Researcher: The binder covers a largely helical surface of the ribonuclease VapC from Actinomycetota, where hydrophobic side chains lie among charged ones.

The target sequence is: MNDYVIDASALVLALAGKTKAADRLRARLPGMRRHAPHLIDAEVGNVLRRHELAGLISTREAETAVRVASLLIDDRYPHVGILARRAWTLRHAMTFYDALYVALASNLDIPLLTGDARLSRAPGLICQAELV

The starting binder, a nanobody, is: EVQLVESGGGLVQPGGSLRLSCAASGFTESMYIFGWFRQAPGQEREFVAAIAWNKGRTDYSDSAEGRFTISRDNAKNTVYLQMNSLKPEDTGVYFCARYDFLGLLGEYDVWGQGTQVTVSS

In silico complex, binder last:
């Protein structure tokens, strides 16, 4: 029942966020099965790198977060073939990176968790999106 | 309330094996990661291996990959570190630690007392 596609913005919020929204998201994690394209690992790594360079998290926190992030994804999906082709059809409404998550959520018929308000409100979404 | 107790350390020759145990008490079901860390004298504590308790996914440092295996036994509330092909640079105090996804971000929040591993001829 609690299957979600999770994107990098939501995952980083869970890992590094210090807001009430982050606390609420973390409380939901035990009951959730999290799905993502393989891209998630690269995107999370890049976001955590930026947080460290900006001084928002320490080197130790970033290293821990990278390792922990890899353990939080329950199912990973290759994003060549059918997923890439479906994501490509969305290229005029969103970035291709975002489209991969949206296409995956649509293909699995499960909602997308995102911390990006613009994505959650994007016109032409083919999945349900939940802003965290 | 949660306690971690390590055992299984000792003196071993290069190339030998040891199995460390980390017994967890006061443990309730949640989303935890258990990790092994080690510290040589005068050095900072370093990551060795981690396991996600619920689903058993594992991660290893470069130095541990291929030689060490982390595992857990849910019935015994115990995490293990099987260490094979031990080298003198593996010498140090080995600590078990718990990361709670619902707790303080970026830090393992419960640590054991450590067990000494010495690899020398």
């Amino acid at each position: 029942m609690n299957d979600y596609v999770i994107d990098a913005s939501a995952l980083v919020l869970a890992l590094a966020g210090k807001t009430k929204a982050a606390d609420r998201l973390r409380a939901r994690l035990p009951g959730m099965r999290r799905h993502a394209p393989h891209l998630i690992d690269a995107e999370v790594g890049n976001v955590l790198r930026r947080h460290e360079l900006a001084g928002l998290i320490s080197t130790r926190e970033a290293e821990t977060a990278v390792r922990v992030a890899s353990l939080l994804i329950d199912d990973r999906y290759p994003h060549v073939g059918i997923l890439a082709r479906r994501a490509w059809t969305l290229r005029h409404a969103m970035t291709f990176y975002d489209a991969l998550y949206v296409a995956l959520a649509s293909n699995l018929d499960i909602p997308l968790l995102t911390g990006d308000a613009r994505l959650s409100r994007a016109p032409g979404l083919i999945c349900q999106a939940e802003l965290v | 309330e949660v306690q971690l107790v390590e055992s299984g350390g000792g003196l071993v020759q290069p190339g030998g094996s040891l199995r460390l145990s980390c017994a967890a008490s006061g443990f309730t079901e949640s989303m935890y990661i258990f990790g092994w860390f080690r510290q040589a004298p005068g050095q900072e504590r370093e990551f060795v291996a981690a396991i996600a308790w619920n689903k058993g996914r594992t991660d290893y440092s470069d130095s541990a990959e291929g030689r060490f295996t982390i595992s857990r036994d849910n019935a015994k509330n115990t995490v293990y570190l099987q260490m094979n092909s031990l080298k003198p640079e593996d010498t140090g105090v080995y600590f078990c630690a718990r990361y709670d996804f619902l707790g303080l971000l970026g830090e393992y929040d419960v640590w054991g007392q450590g067990t000494q591993v010495t690899v020398s001829s």

How are the mutations judged?

Modeller: Structures and outcomes alike are computed, with each effect coming from a comparison of predicted interfaces rather than a measurement. Each trial starts from, and is compared with, the baseline, the best design so far. Numbering runs sequentially along each chain, without an antibody scheme.

Researcher: What does Y to A at position 99, in the binder's CDR3, do?

Modeller: It is predicted to be damaging. Y99 rests against target T64 and V68, and with alanine the binder cannot be placed reliably. A methyl group is probably too small to cover that stretch of helix.

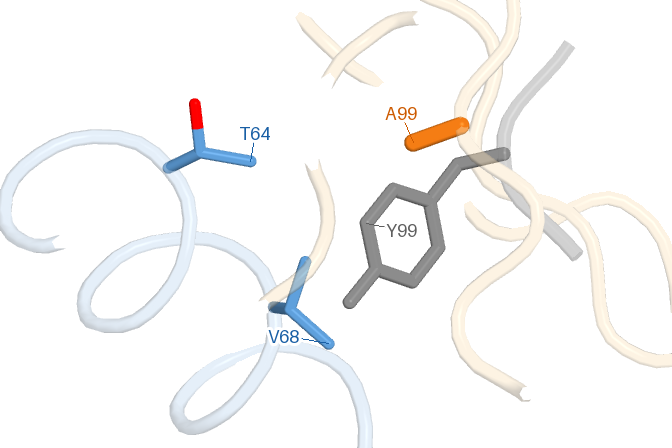
Y to A at position 99 near target T64 and V68, with the old side chain gray, the new one orange and target residues blue. Throughout, dashed lines are the polar contacts of just the one model drawn; the text goes by what most predictions agree on, which may be fewer bonds.

Researcher: What about R to L at 57 and D to A at 59, in CDR2, with Y to S at 99?

Modeller: This trial is predicted to destabilize the complex greatly. In the baseline, R57 lies against target L71 and D74 and hydrogen bonds to the backbone of I73 and D74, while D59 forms a salt bridge with target R67. The mutations remove those polar groups along with the Y99 ring. No dependable structure emerges, and the blame cannot be divided.

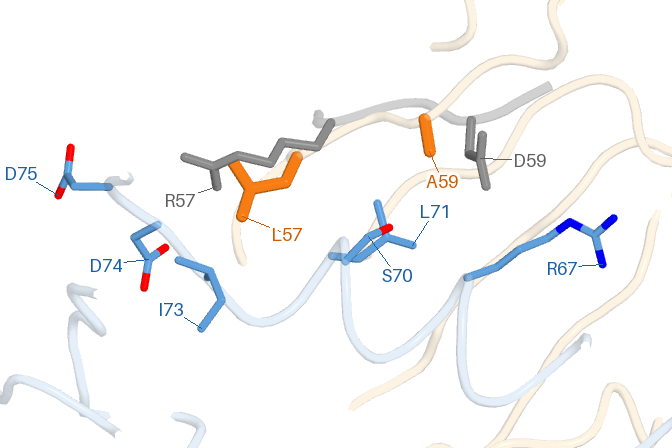
R to L at 57 and D to A at 59, near target R67, L71, I73 and D74.

Researcher: And R to G at 57, D to K at 59 and, in CDR3, L to Y at 105?

Modeller: The set is predicted to be very damaging, and the binder's placement is uncertain. Glycine has no side chain to make the R57 hydrogen bonds, lysine could repel target R67, and tyrosine may not fit where L105 meets target L15 and A16. Any of these might contribute.

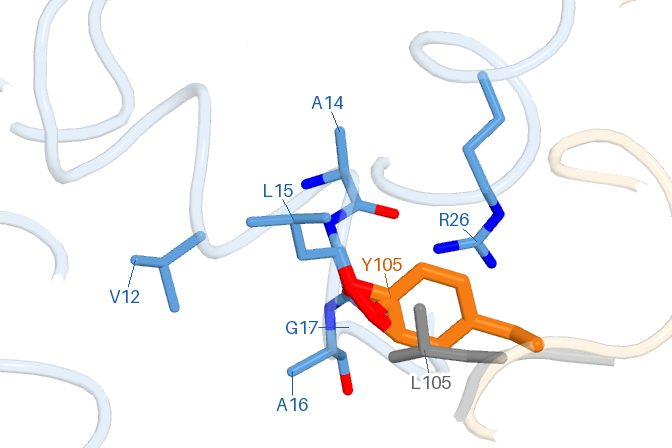
L to Y at 105, near target L15, A16 and R26.

Researcher: How does M to F at position 31, in CDR1, fare?

Modeller: It is predicted to be advantageous, and F31 enters the baseline. The ring keeps methionine's contacts with target L29 and P30 and also reaches L72, while binder L105 gains contact with target A65. A broad, rigid side chain plausibly fills this hydrophobic patch between helices more completely.

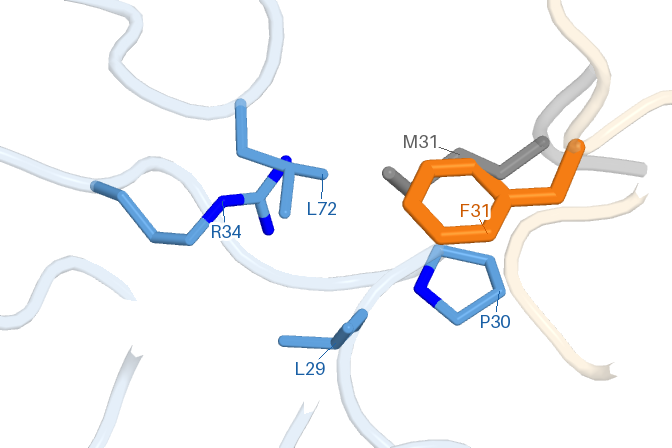
M to F at 31, near target L29, P30 and L72.

Researcher: What follows from R to N at position 57?

Modeller: The mutation is predicted to be tolerated, with no real gain, so the baseline keeps arginine. N57 trades the backbone bonds at target I73 and D74 for hydrogen bonds to the L71 backbone and to D74, and removes a positive charge near target R76. Elsewhere, binder D59 meets target L71 and the G106 backbone bonds to target T64, while L105 leaves target A65. These exchanges appear to balance.

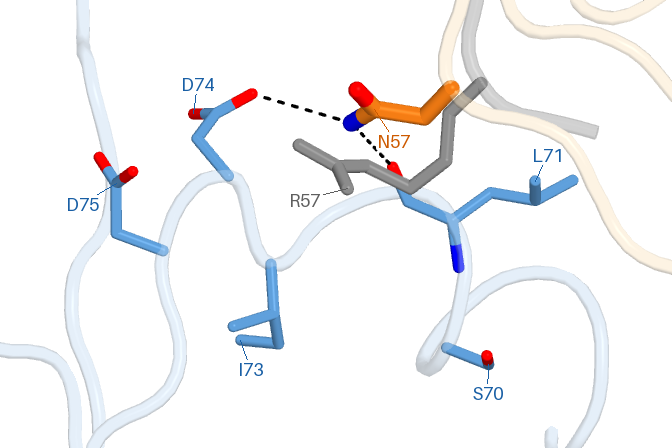
R to N at 57, near target L71, I73 and D74.

Researcher: And R to W at that position?

Modeller: Tryptophan is predicted to destabilize the complex severely. It lies against target R67 and L71 and hydrogen bonds to S70, and binder A52 also reaches target L71. However, the backbone bonds made by R57 disappear, and binder K55 loses its bond to the target M32 backbone and its packing against D74. Added bulk seems a poor substitute for that polar arrangement.

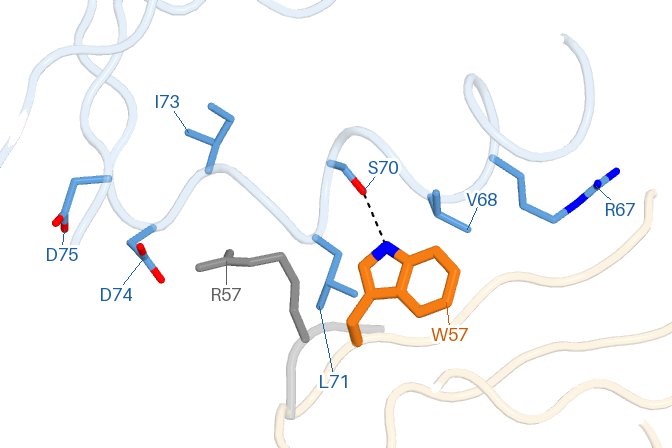
R to W at 57, near target R67, S70 and L71.

Researcher: What about K to R at position 55, in CDR2?

Modeller: It is predicted to be neutral, and lysine stays. Both residues form a salt bridge with target D74 and bond to the M32 backbone. Arginine adds a bond to the target P30 backbone, but sits near target R33 as well as R34, so repulsion may cancel the gain.

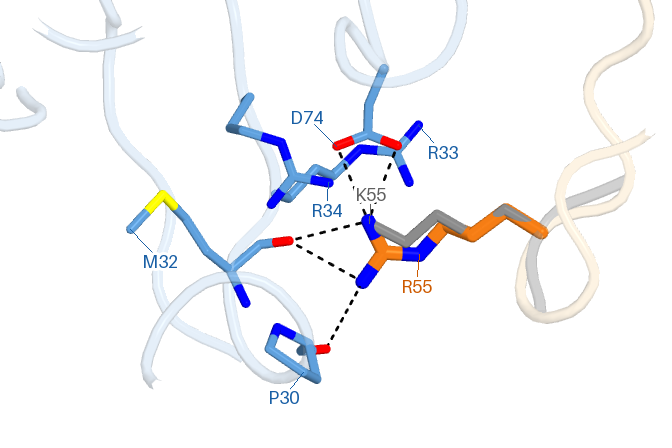
K to R at 55, near target P30, M32, R33, R34 and D74.

Researcher: Take I to V at 33 in CDR1, with L to E at 105 and G to P at 106 in CDR3.

Modeller: Together they are predicted to stabilize the complex greatly, and all three join the baseline. V33 keeps target L71 but lets go of V68. E105 exchanges packing against target L15, A16 and A65 for a salt bridge with K18, despite the nearby negative charge of target E61. P106 rests against E61, which glycine only grazed, and may stiffen the loop. The trial does not isolate any one contribution.

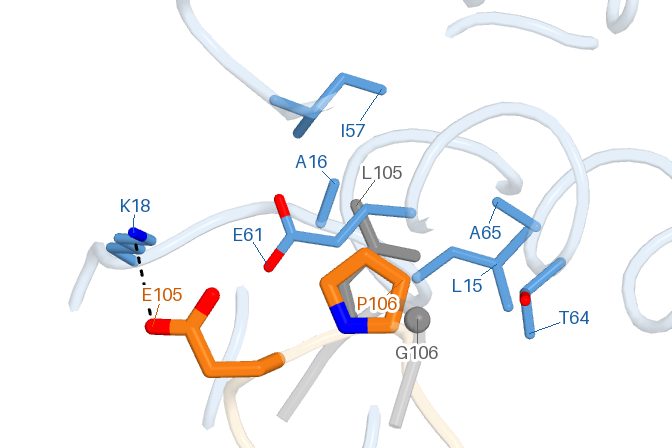
L to E at 105 and G to P at 106, near target L15, A16, K18 and E61.

Researcher: What happens with F to I at 31, Y to M at 99 and, in CDR3, E to T at 107?

Modeller: The combination is predicted to be highly damaging and gives no trustworthy arrangement. Threonine removes a negative charge near target E61, but the binder also loses the rings facing target L29, P30 and L72 on one side and T64 and V68 on the other. That loss probably outweighs any electrostatic relief.

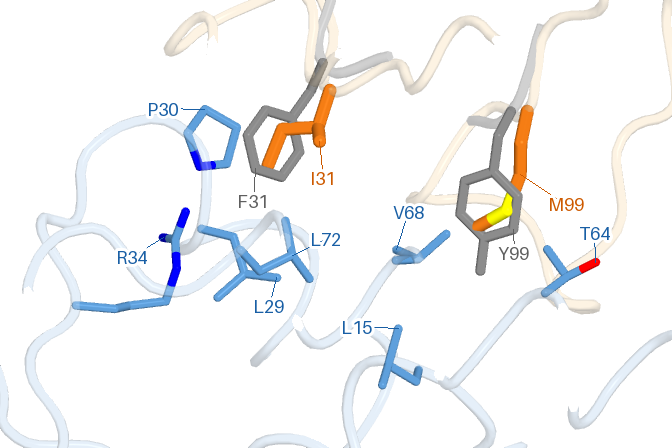
F to I at 31 and Y to M at 99, near target L29, P30, T64, V68 and L72.

Researcher: And P to E at position 106 alone?

Modeller: That is predicted to destabilize the complex sharply. Proline sits against target E61, where glutamate would add another acid between binder E105 and E107. Repulsion and a looser loop are both plausible causes, though the variant's position is too uncertain to tell.

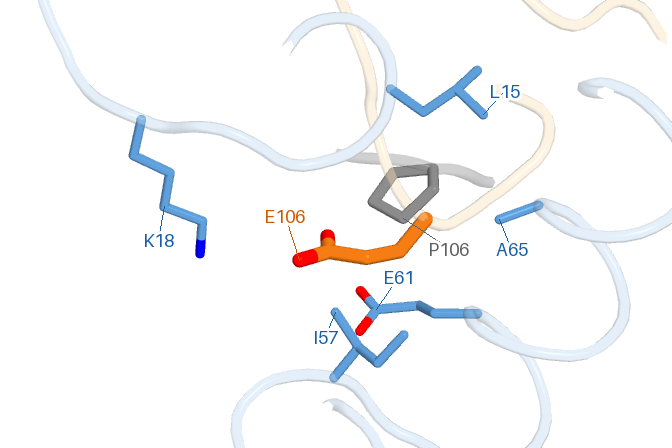
P to E at 106, overlaid on the baseline pose near target K18, E61 and A65.

Researcher: How about L to I at position 102, in CDR3?

Modeller: It is predicted to be very damaging. The side chain's contact shifts from target R26 to P30, and binder E105 loses its salt bridge with target K18. Isoleucine branches closer to the backbone, which may reshape the loop enough to move its neighbours.

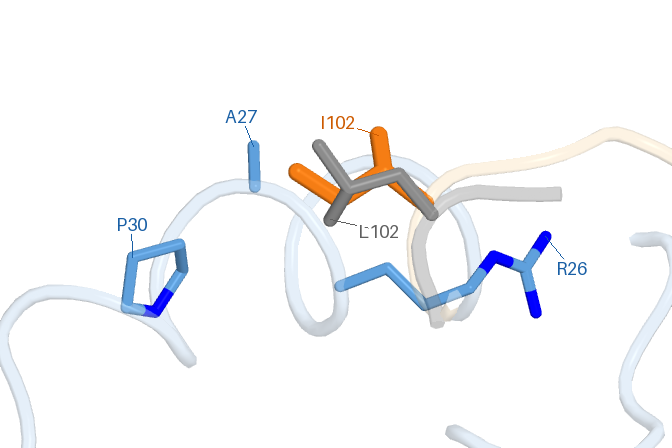
L to I at 102, near target R26, A27 and P30.

Researcher: What does K to H at position 55 do?

Modeller: Histidine is predicted to be tolerated, without displacing the baseline. It only brushes target D74, giving up that salt bridge and the M32 backbone bond, but it also eases the like-charge pairing with target R34. Lysine's net contribution therefore seems small.

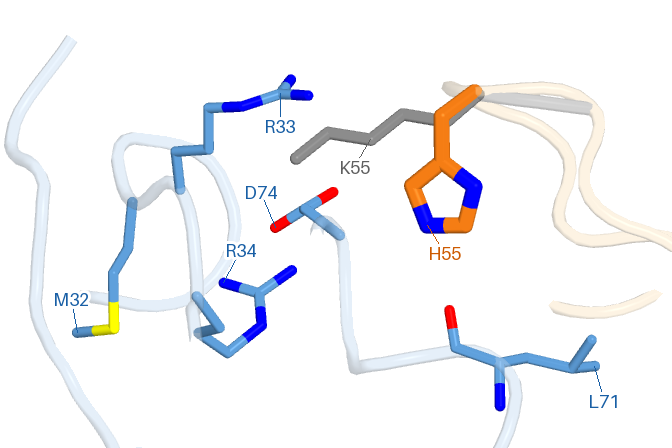
K to H at 55, near target M32, R34 and D74.

Researcher: Consider A to V at 50, R to V at 57 and D to Y at 59, all in CDR2.

Modeller: These are predicted to destabilize the complex strongly, leaving no reliable placement. A50 only skims target L71, and the effect of enlarging it is unclear. The other mutations remove the groups that bond to the target backbone and pair with target R67, a likely but unisolated cause.

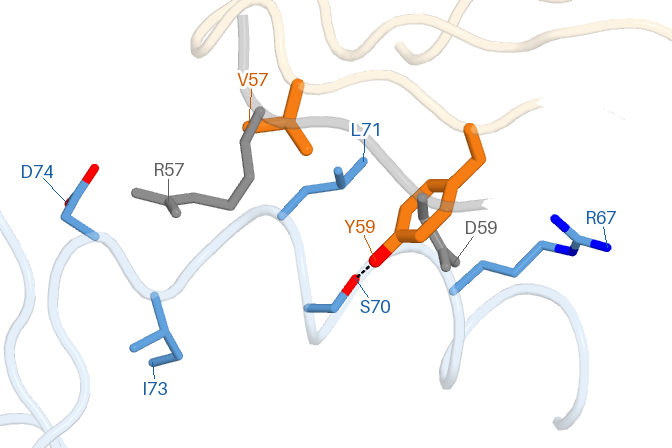
R to V at 57 and D to Y at 59, near target R67, L71 and D74.

Researcher: What about F to V at 31, E to Y at 105 and P to N at 106?

Modeller: This trial is predicted to be severely damaging. V31 keeps target L29 and P30 but falls short of L72, Y105 hardly reaches target K18, and N106 meets target A65 instead of E61. Binder K55 also loses its polar links to target M32 and D74, and lies near R33 instead of R34. The cost may be spread across these changes.

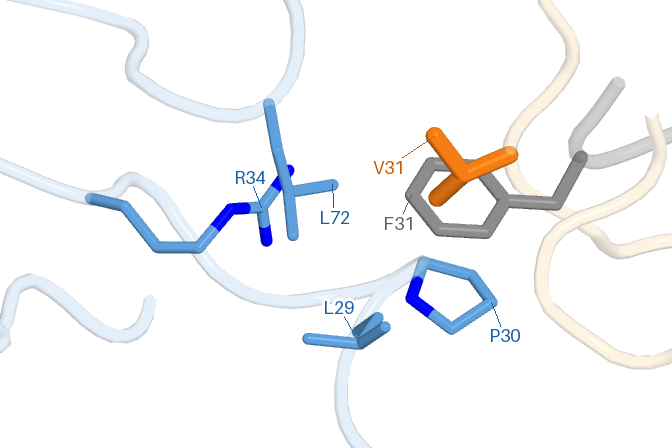
F to V at 31, near target L29, P30 and L72.

Researcher: And D to E at 59, with G to W at 103 and Y to T at 108 in CDR3?

Modeller: They are predicted to destabilize the complex greatly, and the new contacts cannot be read. Glutamate lengthens the acid facing target R67, tryptophan adds bulk where glycine grazes target R26, and threonine removes a ring from target T64. Their effects cannot be separated here.

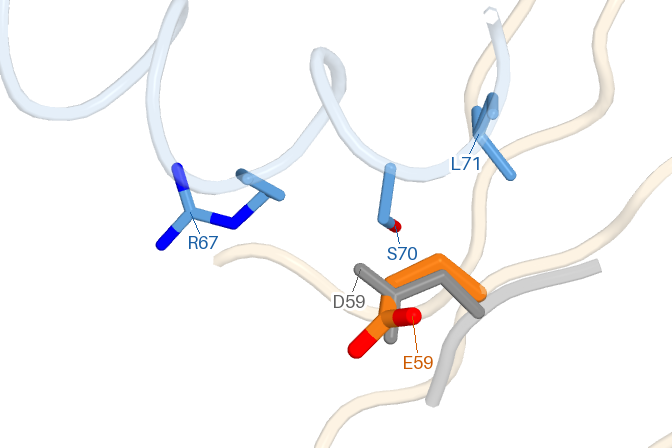
D to E at 59, near target R67, S70 and L71.

Researcher: What does Y to Q at position 108 do by itself?

Modeller: It is predicted to be very damaging, with no dependable structure. Y108 lies against target T64, and glutamine presumably cannot replace its flat surface. The ring might also support CDR3, since that contact alone hardly explains so large an effect.

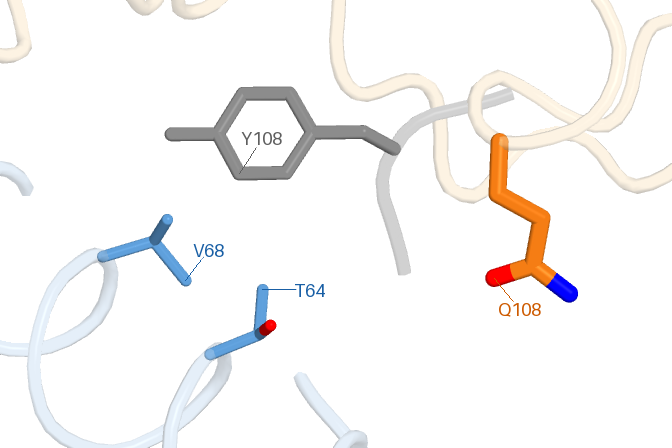
Y to Q at 108, overlaid on the baseline pose near target T64 and V68.

Researcher: How does L to P at position 104, in CDR3, fare?

Modeller: It is predicted to stabilize the complex and is carried into the baseline. Leucine only brushes target D23 and R26, and proline makes similarly light contact with L15 through K18 and with R26. Binder P106 gains packing against target A65. Direct contacts explain little, so the benefit may come from loop shape.

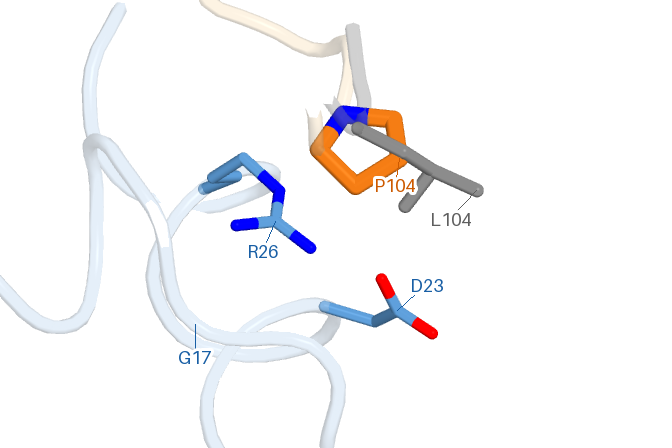
L to P at 104, near target G17, D23 and R26.

Researcher: And R to N at position 57 on this baseline?

Modeller: Again it is predicted to be tolerated, and arginine stays. R57 has a salt bridge with target D74 besides its packing and backbone bonds, whereas N57 simply bonds to the target L71 backbone. Hydrogen bonding to this stretch of backbone may matter more than charge.

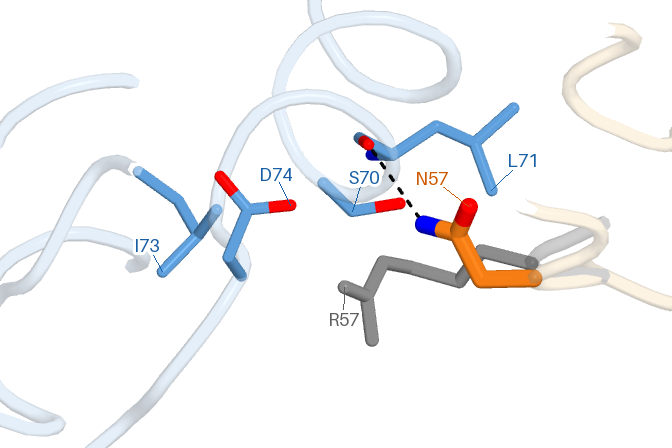
R to N at 57, near target S70, L71, I73 and D74.

Researcher: Which design is best overall?

Modeller: It carries F31, V33, P104, E105 and P106, which together are predicted to stabilize the complex greatly relative to the start.

Its sequence is: EVQLVESGGGLVQPGGSLRLSCAASGFTESFYVFGWFRQAPGQEREFVAAIAWNKGRTDYSDSAEGRFTISRDNAKNTVYLQMNSLKPEDTGVYFCARYDFLGPEPEYDVWGQGTQVTVSS

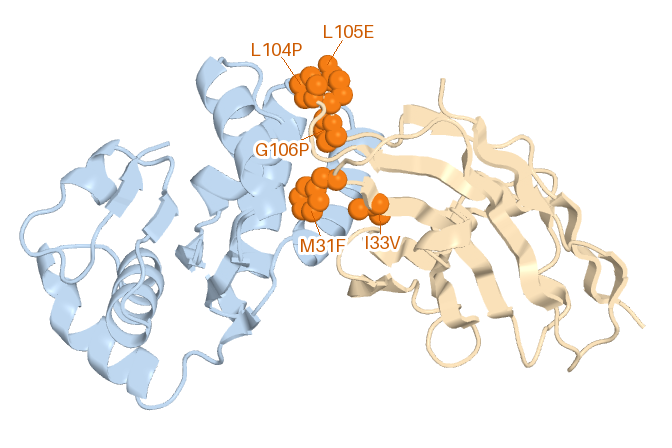
The whole final complex, with the target pale blue, the binder pale orange and side chains that differ from the start as orange spheres.

Researcher: What does this target want from a binder?

Modeller: The predictions favor aromatic side chains over its helices: F31 against target L29, P30 and L72, Y99 against T64 and V68, and Y108 against T64. Binder F47 and F101 also make contact, but are untested.

Around these, they favor a backbone hydrogen bond donor at 57, either arginine or asparagine, while position 55 accepts lysine, arginine or histidine. D59 facing target R67 and E105 facing target K18 look useful, though both change only in combinations. In CDR3, the preference is for leucine at 102 and prolines at 104 and 106.

The predictions argue against removing those rings, placing tryptophan at 57 or isoleucine at 102, stripping the polar groups from 57 and 59 together, or putting an acid at 106 beside target E61.